# Editing a nanobody against a DUF1579 domain-containing protein

The target was a DUF1579 domain-containing protein from Verrucomicrobiaceae.

Target sequence: MKTRSFLQSLFASLMLGSTALFAQEMPEMPKPQSEHKWLEQFVGEWQSEMECHMGPDQEPMKNKMTEKARSVGGFWLVSEGSGEAMGTPFTSILTLGYDPQKKKFIGTWVDSMMGKMWNYEGSLSDDQKTLTLNTEGPCPMQGGKICQFKEVITLQDKDHKTFTSSVKGEDGKWTTIMNAKSTRTK

Starting nanobody sequence: QVQLQESGGGLVQPGGSLRLSCAASGFTISLFMTGWFRQAPGKEREFVAASNEETGRTNYADSVKGRFTISTDNAKNTVYLQMNSLNSGDTAVYYCAALMPTPGGMQLSPSNMYWGQGTQVTVSS

In silico complex, binder last:
Amino acid sequence: MKTRSFLQSLFASLMLGSTALFAQEMPEMPKPQSEHKWLEQFVGEWQSEMECHMGPDQEPMKNKMTEKARSVGGFWLVSEGSGEAMGTPFTSILTLGYDPQKKKFIGTWVDSMMGKMWNYEGSLSDDQKTLTLNTEGPCPMQGGKICQFKEVITLQDKDHKTFTSSVKGEDGKWTTIMNAKSTRTK
Amino acid sequence: QVQLQESGGGLVQPGGSLRLSCAASGFTISLFMTGWFRQAPGKEREFVAASNEETGRTNYADSVKGRFTISTDNAKNTVYLQMNSLNSGDTAVYYCAALMPTPGGMQLSPSNMYWGQGTQVTVSS
């Protein structure tokens, strides 16, 4: 009885501790907020067109990308991109969500060109049309120093969106480095 | 401040070889995807070859596979294009290019691409 009582006390302490921890009434799981639901507008398939300038006296090169975006549990947008970068197949994954504690949109970007994961934090405009995403990373234009990047997604209507990207210079000014227009295909 | 300077172009007979060089200054080529494009008169600029030092991958246009080789020398901050078995269809101005990797698909942005001034390659008998 004493040894069984000791083992039952140890198991009961672990089981009661574990059972008490696991048997605690769980709160109802959080539901998607309006910010999460806002991201669902991007679910579907998109075709993007952008121009790459060859120089001041030369015609721009046009490039295309496609995106397939899906929802994960109503909390996350996952957008898979496909295209080419300098004749090389290019693939990417954009993940976007919203953190209610930070009151920020959050996300990541990864692609087939480098091993860096880009981390986003951002906010939605008052008119509910423009998501601004901030990140930072190596900037070869400044010798590999960490630069700040700003990526702006504007939802023009249910079937059209634009994208701009800007980098912050050493003078503190933002320079837009890319524009794209996207049309929903599905 | 950022510059790409091509050299090594010239006149060559069919079946001949040339090696193009692209010296970079003002940035480190190992932080970029680098490559070669060409433009024949009256035609659009077309992709030839690319190298990504981060991934170790290379890629070639179908028209040059097996004949052309892209390589880099990080110590000299230089990109090369070895061109073998040249034919008349290879006559063009060859441009060195560098693409800065950035988030959000910006890899194809005009601000992310740097171009050299070009070097003429002429293949004629």

All structures and binding changes were computed predictions, not laboratory measurements.

## 1. Positions 33 and 107

The predicted consequence of editing the binder's methionine 33 to leucine and glutamine 107 to arginine was preserved binding. Arg107, in CDR3, traded a hydrogen bond to target Asp111 for a salt bridge with Glu67, while Leu33, in CDR1, lost target Thr88 and Met113. The starting design remained the baseline.

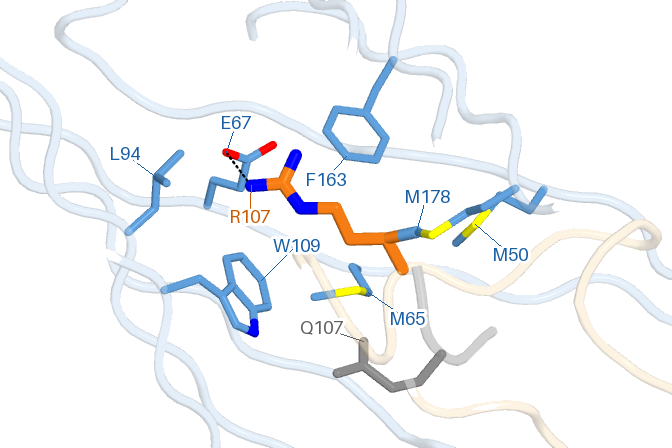
Glutamine 107 to arginine near target Met65, Glu67 and Phe163, with the old side chain gray, the new orange and target residues blue. These views use one predicted model apiece and draw its polar contacts as dashes; a bond that most other predictions lack is treated as absent in the text.

## 2. Positions 102 and 103

A candidate carrying threonine 102 to tyrosine and proline 103 to tyrosine underperformed the baseline in predicted binding. Tyr102 added target Pro140 and Ile177, but Tyr103 lost target Tyr120, Thr135 and Glu151. The pose shifted, suggesting that two large rings fitted poorly in this stretch of CDR3.

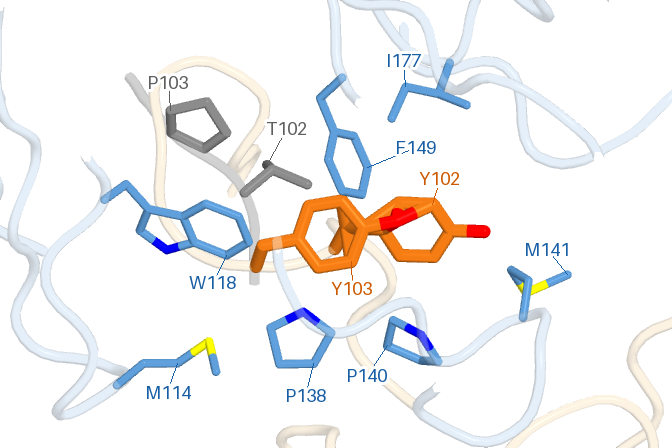
Threonine 102 and proline 103 to tyrosine, near target Trp118 and Phe149.

## 3. Positions 59 and 99

Asparagine 59 to aspartate with leucine 99 to tyrosine amounted to a predicted downgrade. In CDR2, Asp59 lost a hydrogen bond to the target's Gly87 backbone, plausibly because aspartate lacks the amide donor. Tyr99 still met target Met86, but the binder shifted. Neither edit was tested alone.

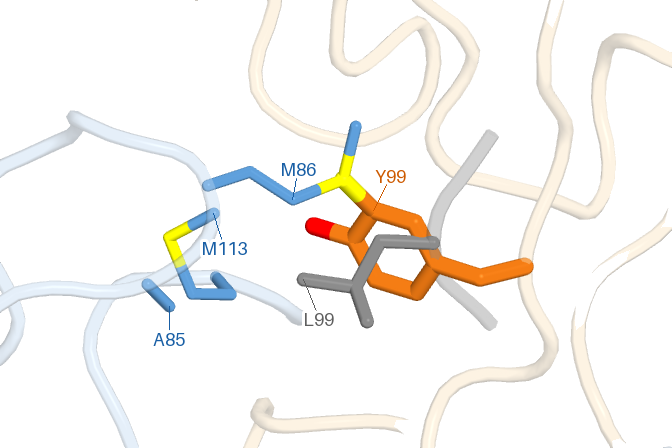
Leucine 99 to tyrosine, near target Ala85, Met86 and Met113.

## 4. Positions 100 and 110

Methionine 100 to proline and proline 110 to glutamate were evaluated together, and the prediction was neutral. Pro100 retained target Pro140 and Met141, so a smaller nonpolar residue apparently sufficed. Glu110 exchanged target Cys52 and His53 for Met61.

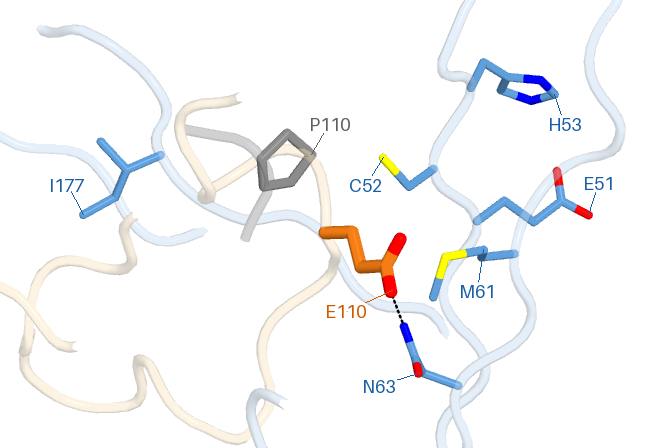
Proline 110 to glutamate, near target Cys52, His53 and Met61.

## 5. Positions 99 and 110

With leucine 99 to methionine and proline 110 to tyrosine, the candidate ranked alongside the baseline in predicted binding. Met99 preserved the hydrophobic contact with target Met86. Tyr110 left target Cys52 and His53 and only grazed other residues, suggesting that proline's packing was dispensable.

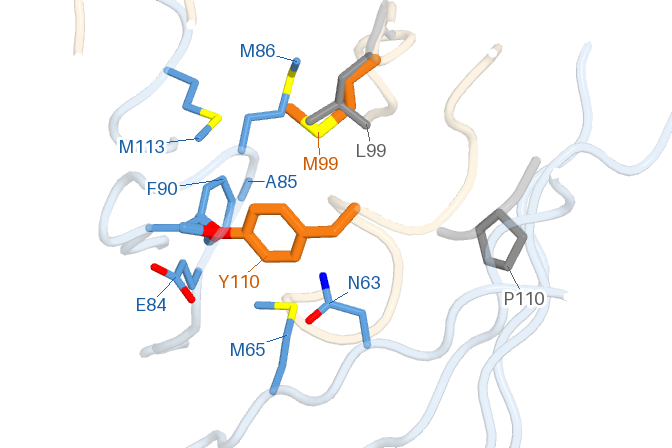
Leucine 99 to methionine and proline 110 to tyrosine, near target Asn63, Ala85 and Met86.

## 6. Positions 33 and 106

Methionine 33 to leucine with methionine 106 to valine left modelled binding on par with the baseline. Leu33 kept most of methionine's partners. The shorter Val106 gave up target Phe163, Ser165 and Met178 without finding a lasting replacement.

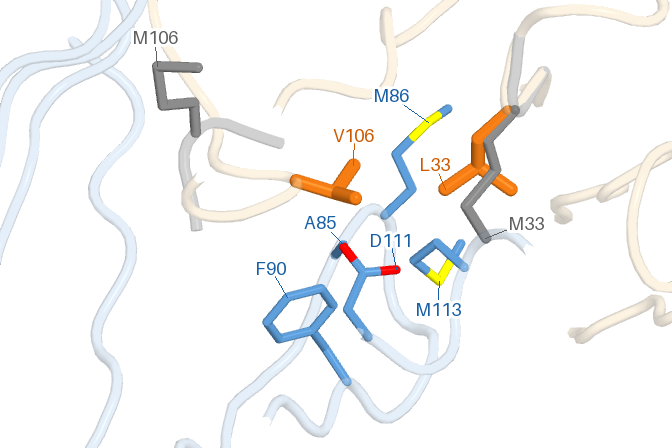
Methionine 33 to leucine and methionine 106 to valine, near target Met86 and Phe90.

## 7. Positions 110 and 111

The computed consequence of proline 110 to isoleucine and serine 111 to glycine was essentially unchanged binding. Ile110 packed against target Met50, Asn63 and Ala85, perhaps offsetting proline's lost contacts. Position 111 merely brushed the target with either residue.

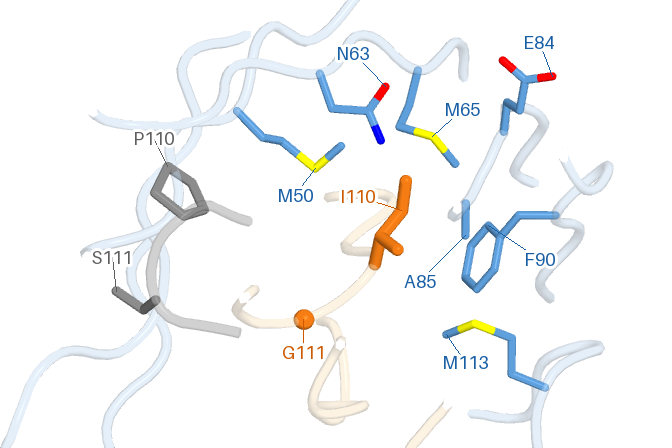
Proline 110 to isoleucine and serine 111 to glycine, near target Met50, Asn63 and Ala85.

## 8. Positions 33 and 103

The candidate bearing methionine 33 to glutamine and proline 103 to tyrosine fell below the baseline in predicted binding. Gln33 lost target Ala85 and Thr88, and Tyr103 again lost target Tyr120, Thr135 and Glu151 as the pose moved. The parallel with candidate 2 implicated Tyr103 without isolating it.

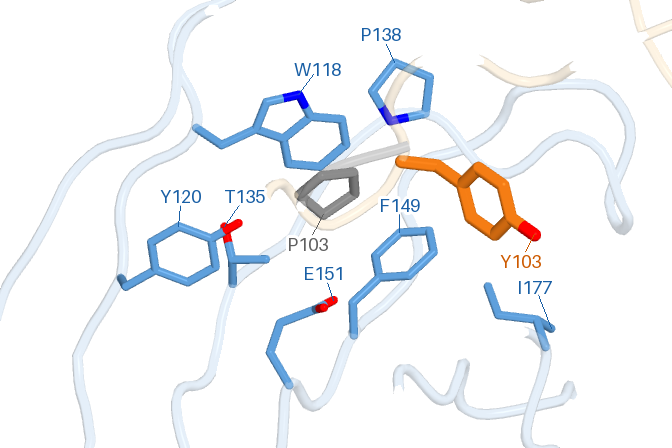
Proline 103 to tyrosine, near target Trp118, Tyr120 and Phe149.

## 9. Position 106

Methionine 106 to valine, alone, was a neutral edit for predicted binding. Valine rested against target Phe90 instead of Phe163, Ser165 and Met178, so methionine's longer reach appeared unnecessary.

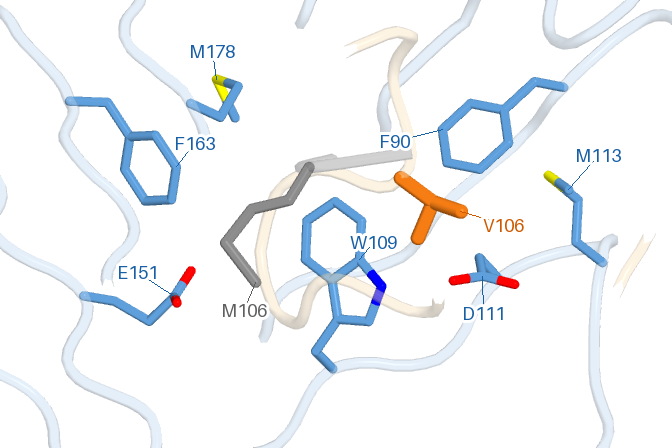
Methionine 106 to valine, near target Phe90, Phe163 and Met178.

## 10. Positions 57 and 108

Arginine 57 to histidine and leucine 108 to phenylalanine were assessed, and the prediction was unfavorable. His57, in CDR2, lost a marginal contact with target Ser112, while Phe108 exchanged target Ala85 for Met50. These contacts did not clearly explain the decline. The starting design was still the baseline.

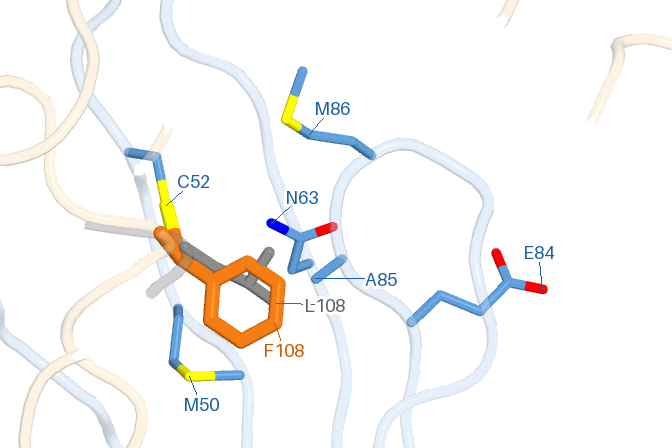
Leucine 108 to phenylalanine, near target Met50, Glu84 and Ala85.

## 11. Positions 108 and 110

With leucine 108 to asparagine and proline 110 to glutamate, the candidate ranked above the baseline in predicted binding and replaced it. Asn108 moved from target Glu84 and Ala85 to Met65. Glu110 kept target His53 and formed a backbone-to-backbone hydrogen bond with target Glu51.

Replacing proline frees a backbone NH and loosens the chain's geometry, which may have allowed this pairing. Yet Glu110 made no such bond in candidate 4, so any benefit seemed to depend on context.

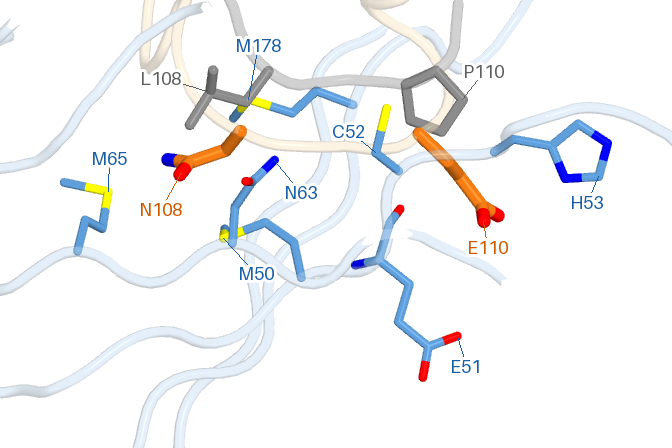
Leucine 108 to asparagine and proline 110 to glutamate, near target Glu51, His53 and Met65.

## 12. Position 54

Glutamate 54 to tyrosine gave tighter predicted binding and joined the baseline. This CDR2 position lost a hydrogen bond to the target's Gly115 backbone but stayed against target Met114. An aromatic ring probably suited that methionine better than a carboxylate did.

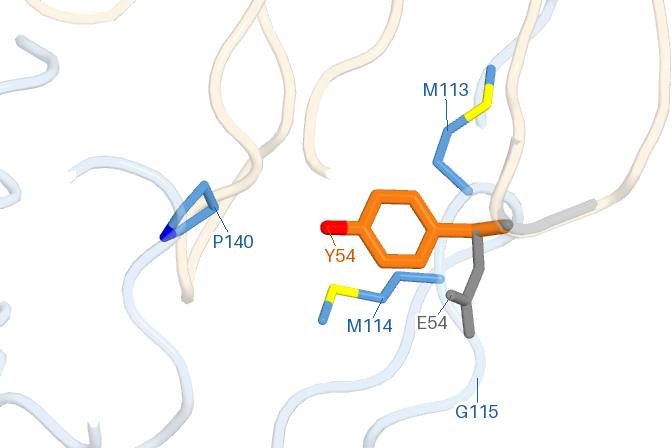
Glutamate 54 to tyrosine, near target Met114 and Gly115.

## 13. Position 52

The predicted consequence of asparagine 52 to leucine was weakened binding, and the edit was dropped. Leucine lay against target Thr88 and Met113 but could not reproduce asparagine's hydrogen bond to that methionine's backbone. Here the polar bond appeared worth more than added packing.

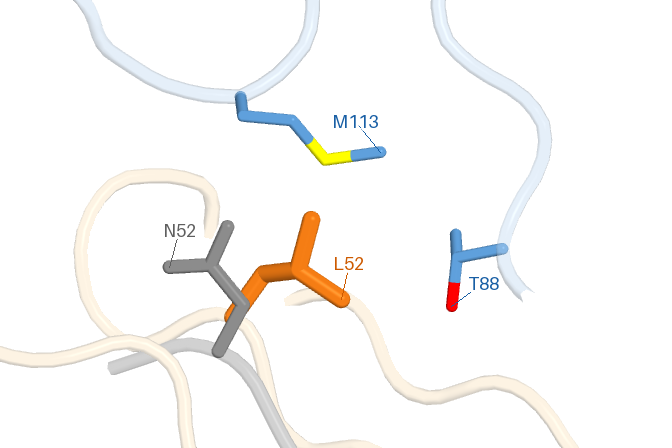
Asparagine 52 to leucine, near target Thr88 and Met113.

## 14. Positions 106 and 113

A binder carrying methionine 106 to valine and methionine 113 to isoleucine matched the baseline in predicted binding and was not retained. Val106 kept target Phe90 and added target Ala85 and Met113, while the binder's Ile113 lost target Cys52 and Met86. Gain and loss may have cancelled.

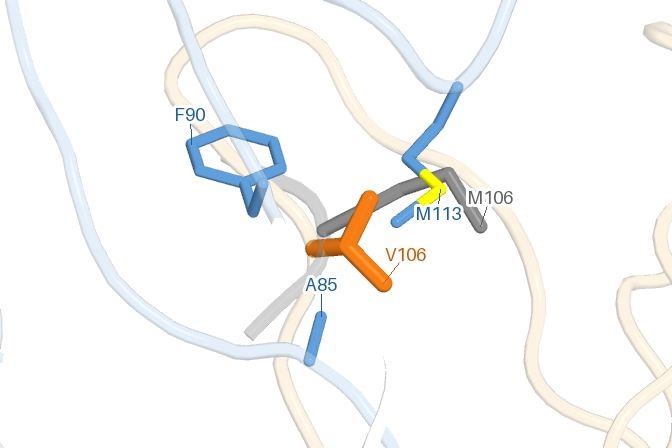
Methionine 106 to valine, near target Ala85, Phe90 and Met113.

## 15. Positions 32 and 105

Phenylalanine 32 to tryptophan with glycine 105 to serine was a large predicted downgrade. Trp32, in CDR1, kept target Pro140 but lost Met141. Gly105 had skimmed target Phe90, Trp109 and Met178, whereas Ser105 met target Leu94. Either edit could have disturbed the fit, and both were discarded.

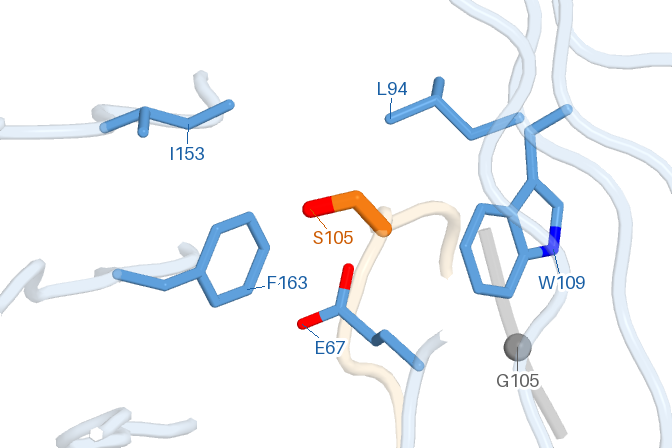
Glycine 105 to serine, near target Leu94 and Trp109.

## 16. Positions 102 and 112

Threonine 102 to alanine and asparagine 112 to serine were evaluated, and the prediction was favorable, so both entered the baseline. Ala102 switched from target Ile177 to Phe149. Ser112 nestled against target Ile177, which asparagine had scarcely reached, and hydrogen-bonded to its backbone. Together, the smaller residues may have let CDR3 settle closer.

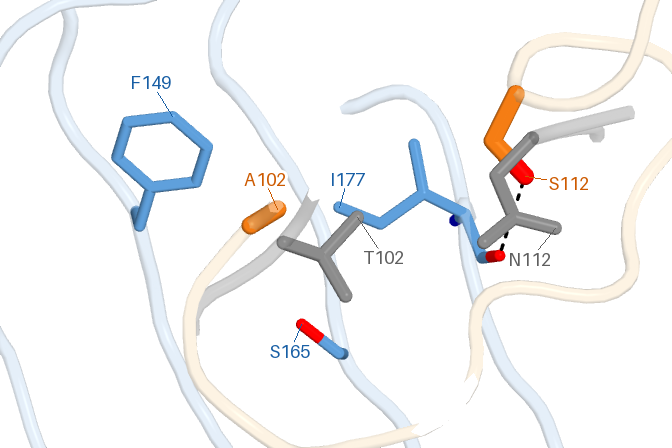
Threonine 102 to alanine and asparagine 112 to serine, near target Phe149 and Ile177.

## 17. Positions 54 and 105

Tyrosine 54 to leucine with glycine 105 to serine made predicted binding far looser than the baseline's. Leu54 retained target Met114, and Ser105 exchanged faint contacts with target Phe90 and Trp109 for another with Met178, hardly explaining the drop. Both steep declines shared Ser105, suggesting that the loop needed glycine's small size or backbone freedom, although that edit was never isolated.

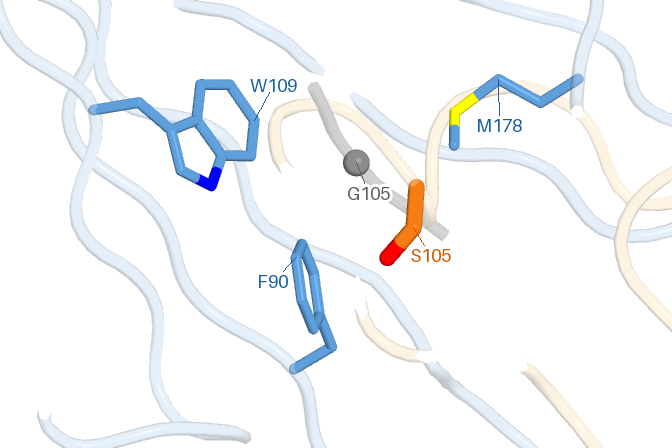
Glycine 105 to serine, near target Phe90, Trp109 and Met178.

## What the predictions favored

Candidate 16 was best overall, with predicted binding far better than the start's and a confidently modelled interface. It carried glutamate 54 to tyrosine, threonine 102 to alanine, leucine 108 to asparagine, proline 110 to glutamate and asparagine 112 to serine.

Final sequence: QVQLQESGGGLVQPGGSLRLSCAASGFTISLFMTGWFRQAPGKEREFVAASNEYTGRTNYADSVKGRFTISTDNAKNTVYLQMNSLNSGDTAVYYCAALMPAPGGMQNSESSMYWGQGTQVTVSS

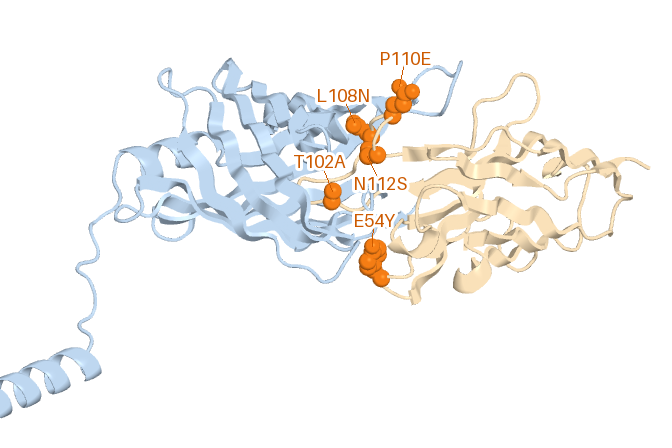
The final complex, with the target pale blue, the binder pale orange and edited side chains as orange spheres.

The predictions favored nonpolar side chains against this methionine-rich target. Binder Met33, Phe37, Phe47 and Leu99 gathered around target Met86, while binder Leu31, Phe32, Met100 and Pro101 covered target Pro140. The binder's compact Pro103 sat among target Trp109, Trp118 and Phe149, and tyrosine was preferred to glutamate at position 54, beside target Met114.

They also favored hydrogen bonds to the target's backbone. In the final model, binder Asn52 and Asn59 bonded to target Met113 and Gly87, respectively, and the binder's small polar Asn108, Ser109 and Ser112 engaged the target strand around Ile177. Binder position 106 tolerated valine, and position 110 accepted varied chemistry.

The predictions argued against leucine at binder position 52 and, on the evidence of paired edits, against tyrosine at 103 and especially serine in place of Gly105.